# Reading a minibinder interface on ADP-ribosyl-(dinitrogen reductase) hydrolase

Target sequence: MFISDDVLRKLKERHHVESHEVSECLNNREGKLLKDTRQQHCTVPETYWFIAQTKKARWLKVVLMFVDGDPHIKSAFEPNEEEFRIYRKYGE

Starting binder: QSEKELKKKILIGNKAELNFIFWLIFQLIKKNKKLAKKFKAESKKAIAEVNEGDDLEAIAEKYIKKFLNPKQAAEMRRRVKKKLN

In silico complex, binder last:
């Protein structure tokens, strides 16, 4: 797992998400990885997202891409109700 | 926002799921550098060749048997089944 300094600062300052919470969600993912529909221009690499809980049961949406088989974190934050609805329908 | 159109755009392919499964396996073996290097080379090839109709559990099983000890293999089989279902 890789989180750039810029992303890590954004996670902490804007979303109050720590890197260990993202790592916990990666380990706890029970549903599928879904395509990030905001990437409609077929940019490479593709980004994916999932919803999972941290060890303290905090729900996070995690957005990532794979670079040489390693998850590179693009964002992580508490999902809204629409994102939960989509994930329950297509990701579970 | 039709459900069929959203489904086509949002559903993940086998390459991405296999990437994540192989990343989980790698976490278990990464301290053994020789084994980890061999696994990375073989898994990269497997990801490149996987097709949408392929059985991901069967593919993962080949790597579980080859690279993991019995304790690691049992835990990984459980996690793979959970993540694919």
């Amino acid at each position: 797992m890789f989180i750039s300094d810029d992303v890590l600062r954004k996670l902490k300052e804007r979303h109050h998400v720590e890197s260990h919470e993202v790592s916990e969600c990666l380990n706890n993912r029970e549903g599928k990885l879904l395509k990030d529909t905001r990437q409609q221009h077929c940019t490479v690499p593709e980004t994916y997202w999932f919803i999972a809980q941290t060890k303290k049961a905090r729900w996070l949406k995690v957005v990532l891409m794979f670079v040489d088989g390693d998850p590179h974190i693009k964002s992580a934050f508490e999902p809204n109700e629409e994102e939960f609805r989509i994930y329950r329908k297509y990701g579970e | 926002q039709s459900e069929k159109e959203l489904k086509k755009k949002i559903l993940i392919g086998n390459k991405a799921e296999l990437n994540f499964i192989f990343w989980l396996i790698f976490q278990l073996i990464k301290k053994n550098k020789k084994l980890a290097k061999k696994f990375k080379a073989e898994s990269k090839k497997a990801i490149a060749e996987v097709n949408e109709g392929d059985d991901l559990e069967a593919i993962a099983e080949k790597y579980i048997k080859k690279f993991l000890n019995p304790k690691q293999a049992a835990e990984m089989r459980r996690r793979v089944k959970k993540k694919l279902n």

The target is ADP-ribosyl-(dinitrogen reductase) hydrolase from Pseudomonadota, possibly a single domain of it, and the binder is a helical miniprotein of 85 residues. The site includes a target loop running from R29 to T37, helical residues L26, N27 and Y90, and strand residues Y48, F66 and P71.

All structures and binding effects here are computational predictions, not experimental measurements. Each mutant is made from the running best, initially the starting binder, and compared with it. Only improvements are carried forward.

## The first helix, its loop and the second helix

What does L11Y do in the binder's loop?

Result: Predicted binding is essentially unchanged. Leucine touches target Y90, while tyrosine also reaches target K32 and L34 and hydrogen-bonds to the Y90 backbone. The contacts do not explain why these additions bring no gain.

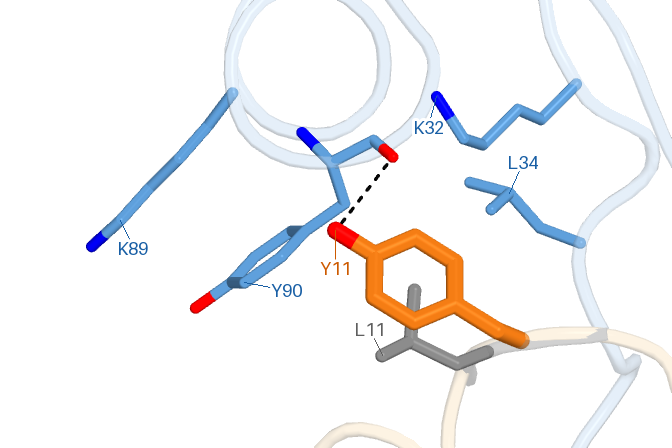
L11Y is shown near target K32, L34 and Y90, with the old side chain gray, the new one orange and target residues blue. In every panel, a dashed line is a polar contact in that particular model; the description keeps to bonds found in a majority of the models.

How does I10F, in the first helix, fare?

Result: It is computed to be neutral. Phenylalanine retains isoleucine's packing against target L34, T37 and Y90 and its backbone bond to target K35, and adds target I86. Either hydrophobic side chain seems adequate.

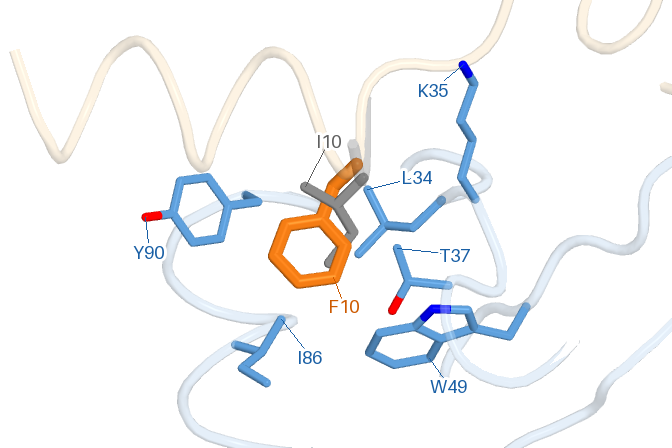
I10F is shown with target L34, K35, T37, I86 and Y90.

What follows from E17Q in the second helix?

Result: The substitution is predicted to impair binding. Glutamate forms a salt bridge with target R29 and a hydrogen bond to the target L33 backbone, whereas the mutant cannot be placed reliably. Glutamine is similar in shape but uncharged, suggesting that the negative charge matters.

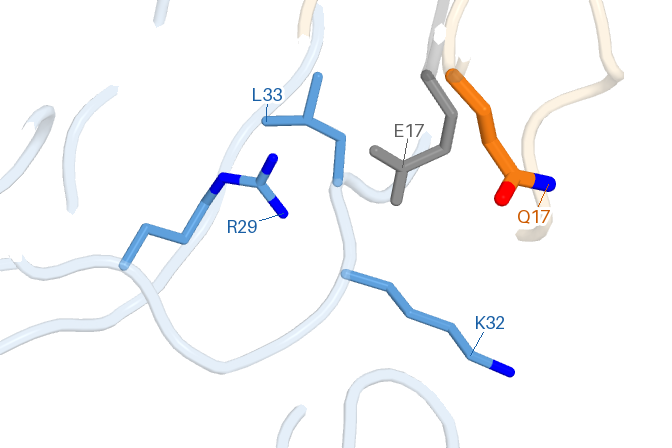
E17Q appears beside target R29, K32 and L33.

What is the effect of K9R in the first helix?

Result: Computed binding stays about level. Lysine and arginine both only graze target K35 and T37, so exchanging one positive side chain for another probably alters little.

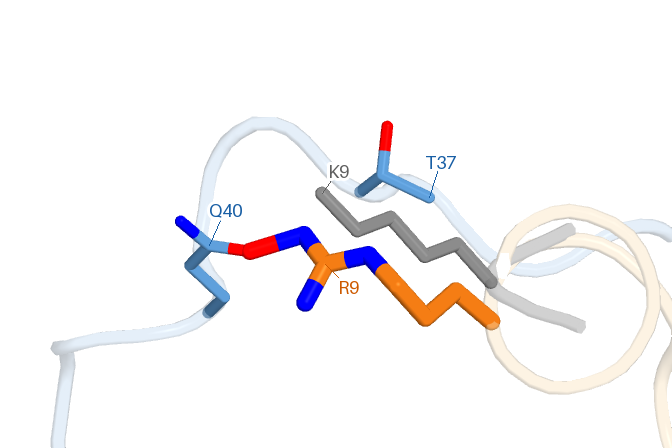
K9R is drawn with target T37 and Q40.

What happens when I12A shortens a loop side chain?

Result: I12A is predicted to improve binding, and this mutant becomes the running best. Isoleucine rests against target L33, L34 and Y48. With alanine the binder shifts, and the backbone at position 12 hydrogen-bonds to target Y48.

Binder E17 gains packing against target L33, and binder K44 forms a salt bridge with target D68. The first helix gives up some contacts, including the bridge from binder E3 to target K89. The branched isoleucine may have been obstructing a better overall fit.

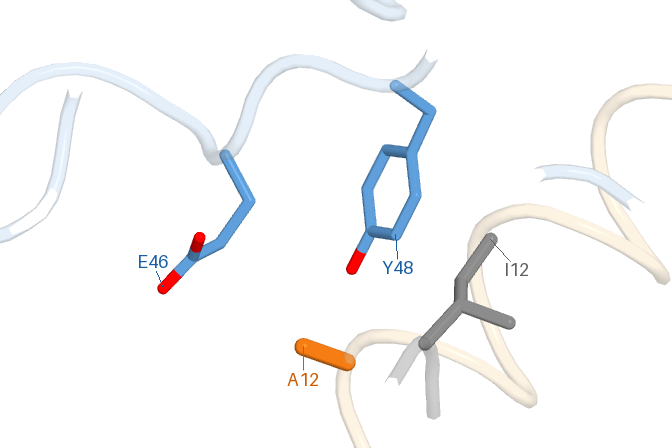
I12A is shown near target E46 and Y48, with the old binder laid onto the new pose.

How does G13M, next along the loop, compare?

Result: No appreciable change is predicted. Glycine scarcely reaches target Y48, while methionine lies against both it and target L33. The added packing may be offset by losing glycine's backbone freedom.

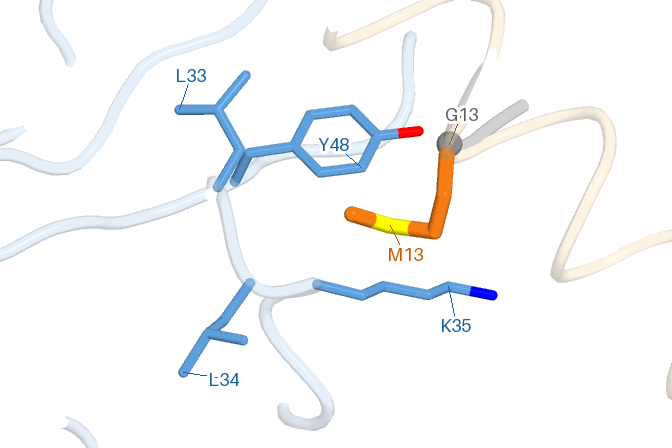
G13M appears with target L33, L34, K35 and Y48.

What does the charge reversal E17K do?

Result: It is computed to be strongly unfavorable. Glutamate engages target R29 and L33, but no dependable binding arrangement emerges with lysine. Repulsion from target R29 would explain why reversing the charge costs more than removing it.

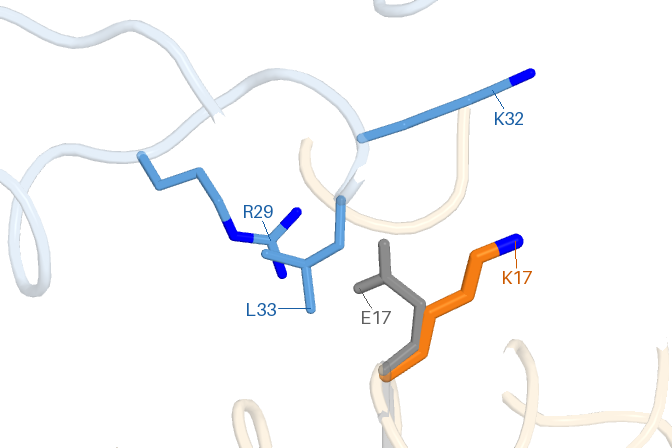
E17K is shown near target R29, K32 and L33, with the mutant laid onto the earlier design's pose.

What does L11Y do with alanine at position 12?

Result: It is predicted to improve binding greatly, making I12A+L11Y the running best. Here leucine has no persistent target contact. Tyrosine nestles against target K32, L34 and Y90 and hydrogen-bonds to the Y90 backbone. The backbones of binder K8 and I10 gain bonds to target K35, although binder A12 loses its bond to target Y48.

The same substitution is neutral beside I12, so its value depends on its neighbor. Alanine plausibly leaves room for tyrosine to draw this segment against the target loop.

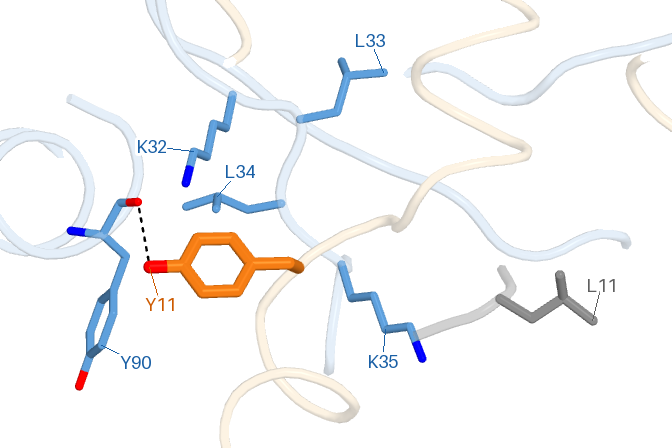
L11Y is shown with target K32, L34, K35 and Y90, with the old binder laid onto the new pose.

How does the loop respond to A12T?

Result: A large impairment of binding is predicted. Alanine now packs against target L33 and Y48 and shares a backbone-to-backbone hydrogen bond with L33. Threonine also touches target L34 and K35, but that backbone pairing gives way to a different bond to L33, and binder K8 loses its bond to target K35. Its branch probably crowds the closely spaced backbones.

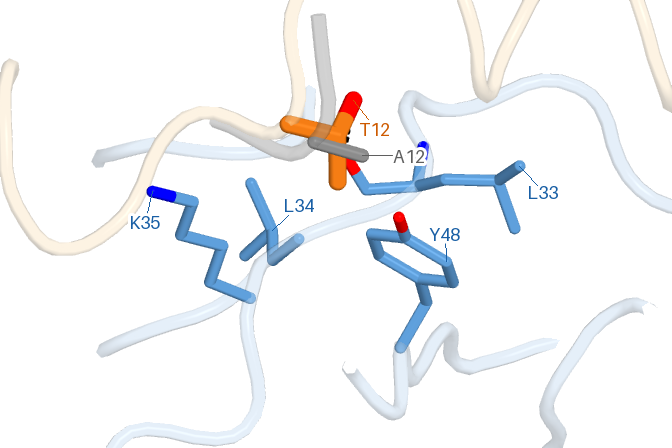
A12T is drawn among target L33, L34, K35 and Y48.

What comes of Y11I?

Result: This substitution is computed to be unfavorable. Isoleucine maintains none of tyrosine's contacts, and binder K8 and I10 lose their bonds to target K35. Like leucine, it apparently lacks the reach and the hydrogen-bond donor to secure the loop.

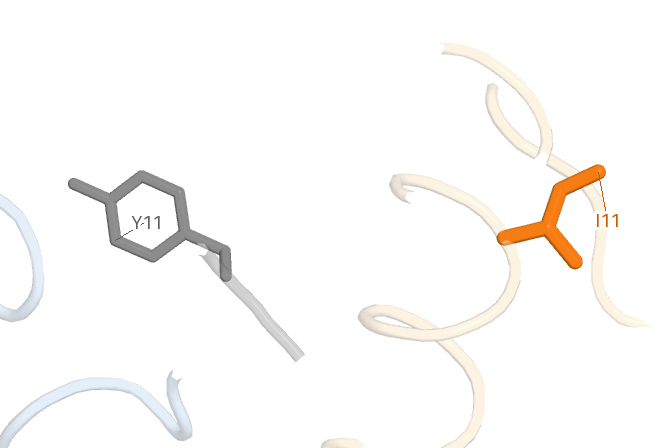
Y11I is shown with the old binder laid onto the new pose.

## The second helix's aromatic face and the nearby loop

What does W23Y do in the second helix?

Result: Predicted binding hardly moves. Tyrosine preserves tryptophan's packing against target M1, L26 and P71 but drops its hydrogen bond to target D70. Binder F20 gains contact with target F50, which may compensate.

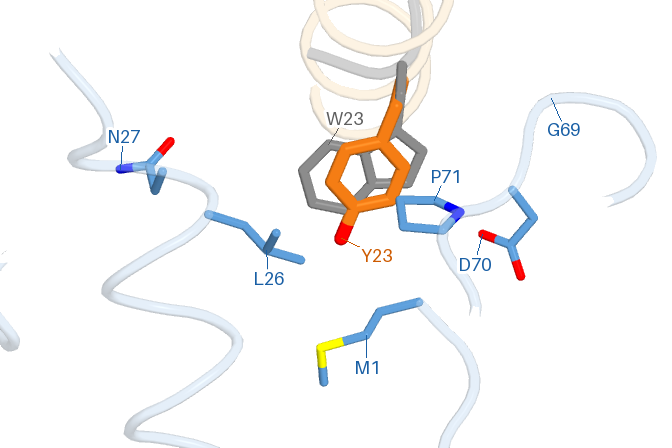
W23Y appears with target M1, L26, D70 and P71.

Back in the loop, how does A12S fare?

Result: Serine is predicted to impair binding. It keeps alanine's contacts and adds a hydrogen bond to the target L33 backbone, so contacts alone do not explain the loss. Burying a hydroxyl may cost more than that bond returns. Together with isoleucine and threonine, this suggests that position 12 should be both small and nonpolar.

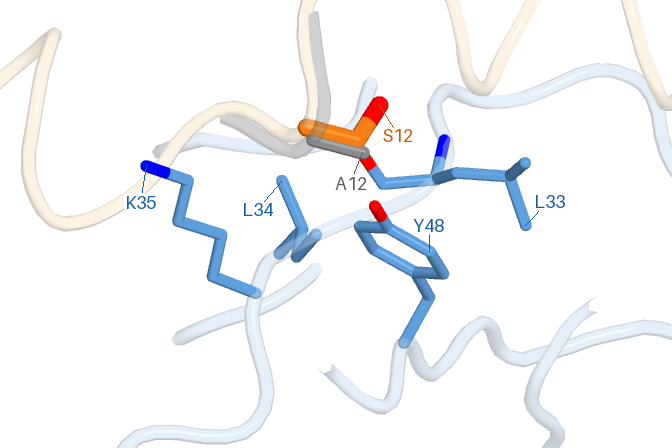
A12S is shown among target L33, L34, K35 and Y48.

What is the effect of W23F?

Result: The computed effect is neutral. Phenylalanine also covers target M1, L26 and P71 without bonding to target D70. Binder F20 again reaches target F50, while binder K40 loses its bond to target D68. All three aromatics fare alike, so ring packing seems more relevant than tryptophan's hydrogen bond.

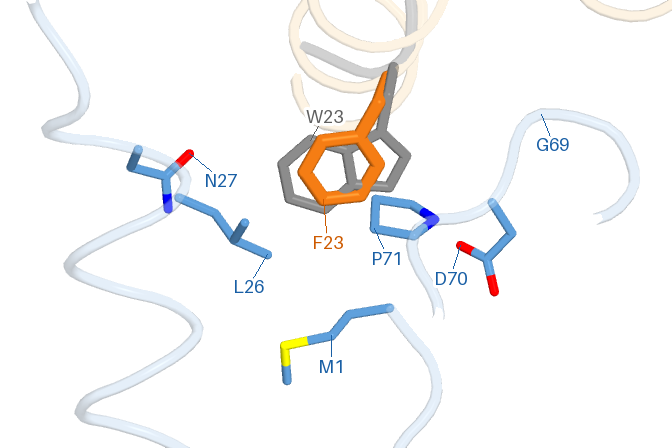
W23F is drawn beside target M1, L26, D70 and P71.

What happens with F20K, one helical turn away?

Result: F20K is computed to be highly unfavorable. Phenylalanine sits among target L26, R29, L33 and F66. Lysine retains only R29, bringing two positive charges together, and binder W23 loses its bond to target D70. Lost hydrophobic packing and repulsion probably both contribute.

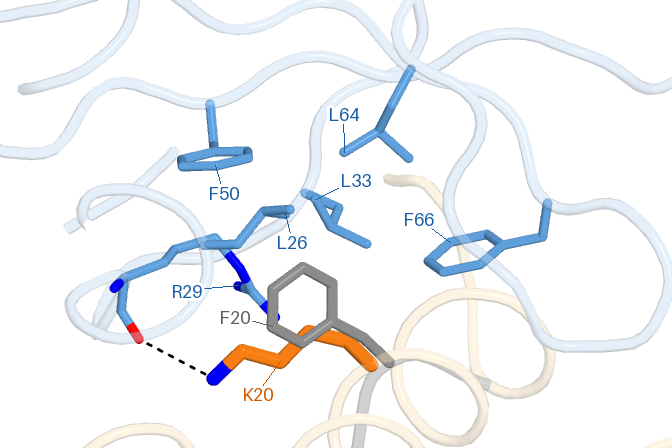
F20K appears with target L26, R29, L33 and F66.

## Along the target loop from R29 to K32

How does K83E, in the binder's fifth helix, compare?

Result: It leaves predicted binding about the same. Lysine touches target R29 and bonds to its backbone despite their like charges. Glutamate forms a salt bridge with it instead, and binder R79 gains bonds to the target backbone. The nearby negative charge of target E30 might cancel the benefit.

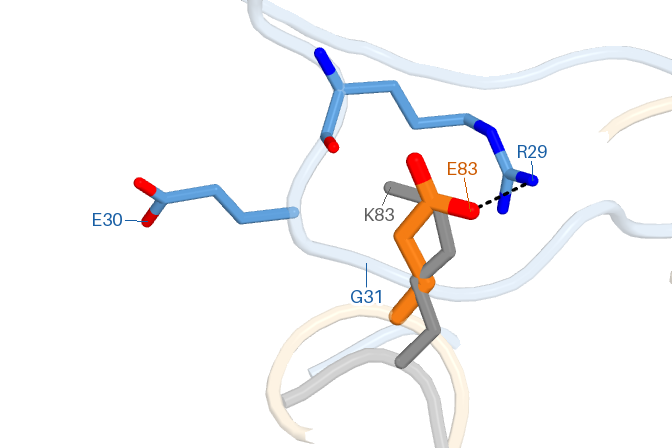
K83E is shown with target R29, E30 and G31.

What does K83M do at the same position?

Result: Methionine is computed to be favorable and joins the running best. It gives up lysine's hydrogen bond but lies against both target R29 and E30, while binder R79 gains a bond to the R29 backbone. Glutamate also removes the positive charge and permits that R79 bond, so methionine's advantage plausibly comes from packing across two oppositely charged residues without repelling either.

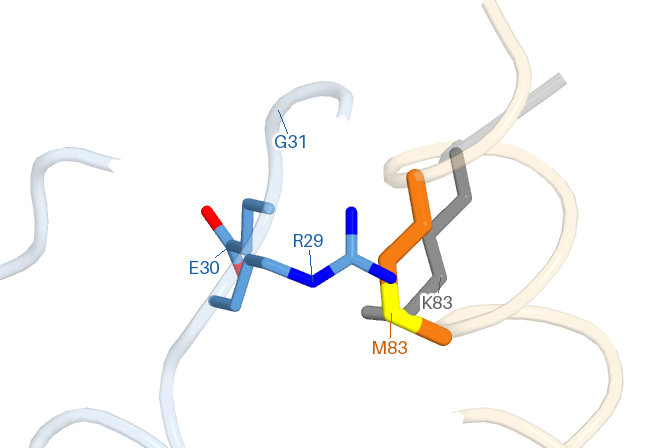
K83M is drawn beside target R29, E30 and G31.

What follows from Y11R in the binder's loop?

Result: Binding is predicted to be comparable, so tyrosine stays. Arginine loses tyrosine's packing against target L34 and Y90 and brings a like charge near target K32. Yet it still lies along K32 and bonds to the Y90 backbone. These shared features may be what matters, though new contacts from binder K7, I10 and L84 could also compensate.

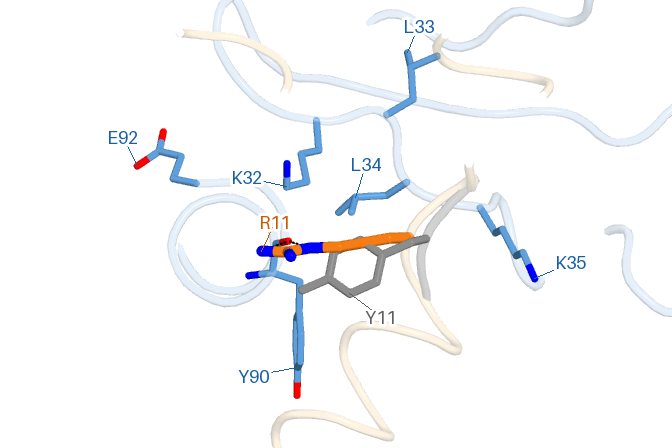
Y11R appears with target K32, L34, Y90 and E92.

## The whole interface

The overall best design is L11Y+I12A+K83M, which is predicted to bind far better than the starting binder.

Final sequence: QSEKELKKKIYAGNKAELNFIFWLIFQLIKKNKKLAKKFKAESKKAIAEVNEGDDLEAIAEKYIKKFLNPKQAAEMRRRVKKMLN

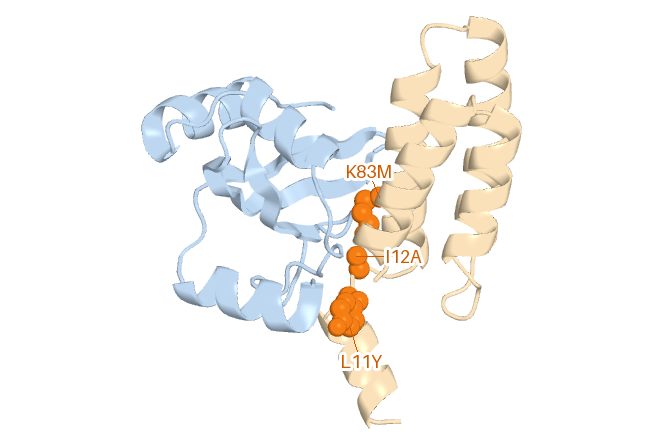
The final complex is shown with the target pale blue, the binder pale orange and the side chains of L11Y+I12A+K83M as orange spheres.

The predictions favor a binder loop that pairs its backbone with target L33 and K35. That appears to call for small, nonpolar alanine at position 12 beside a long hydrogen-bond donor, tyrosine or arginine, at 11. On the second helix, they favor negative E17 facing target R29 and hydrophobic F20 against target L26, L33 and F66, with any of the three aromatics at 23. Uncharged methionine is preferred at 83, while the substitutions tried at 9, 10 and 13 make little difference.

They argue against branched or polar side chains at binder position 12, leucine or isoleucine at 11, removing or reversing the charge at 17, and lysine at 20.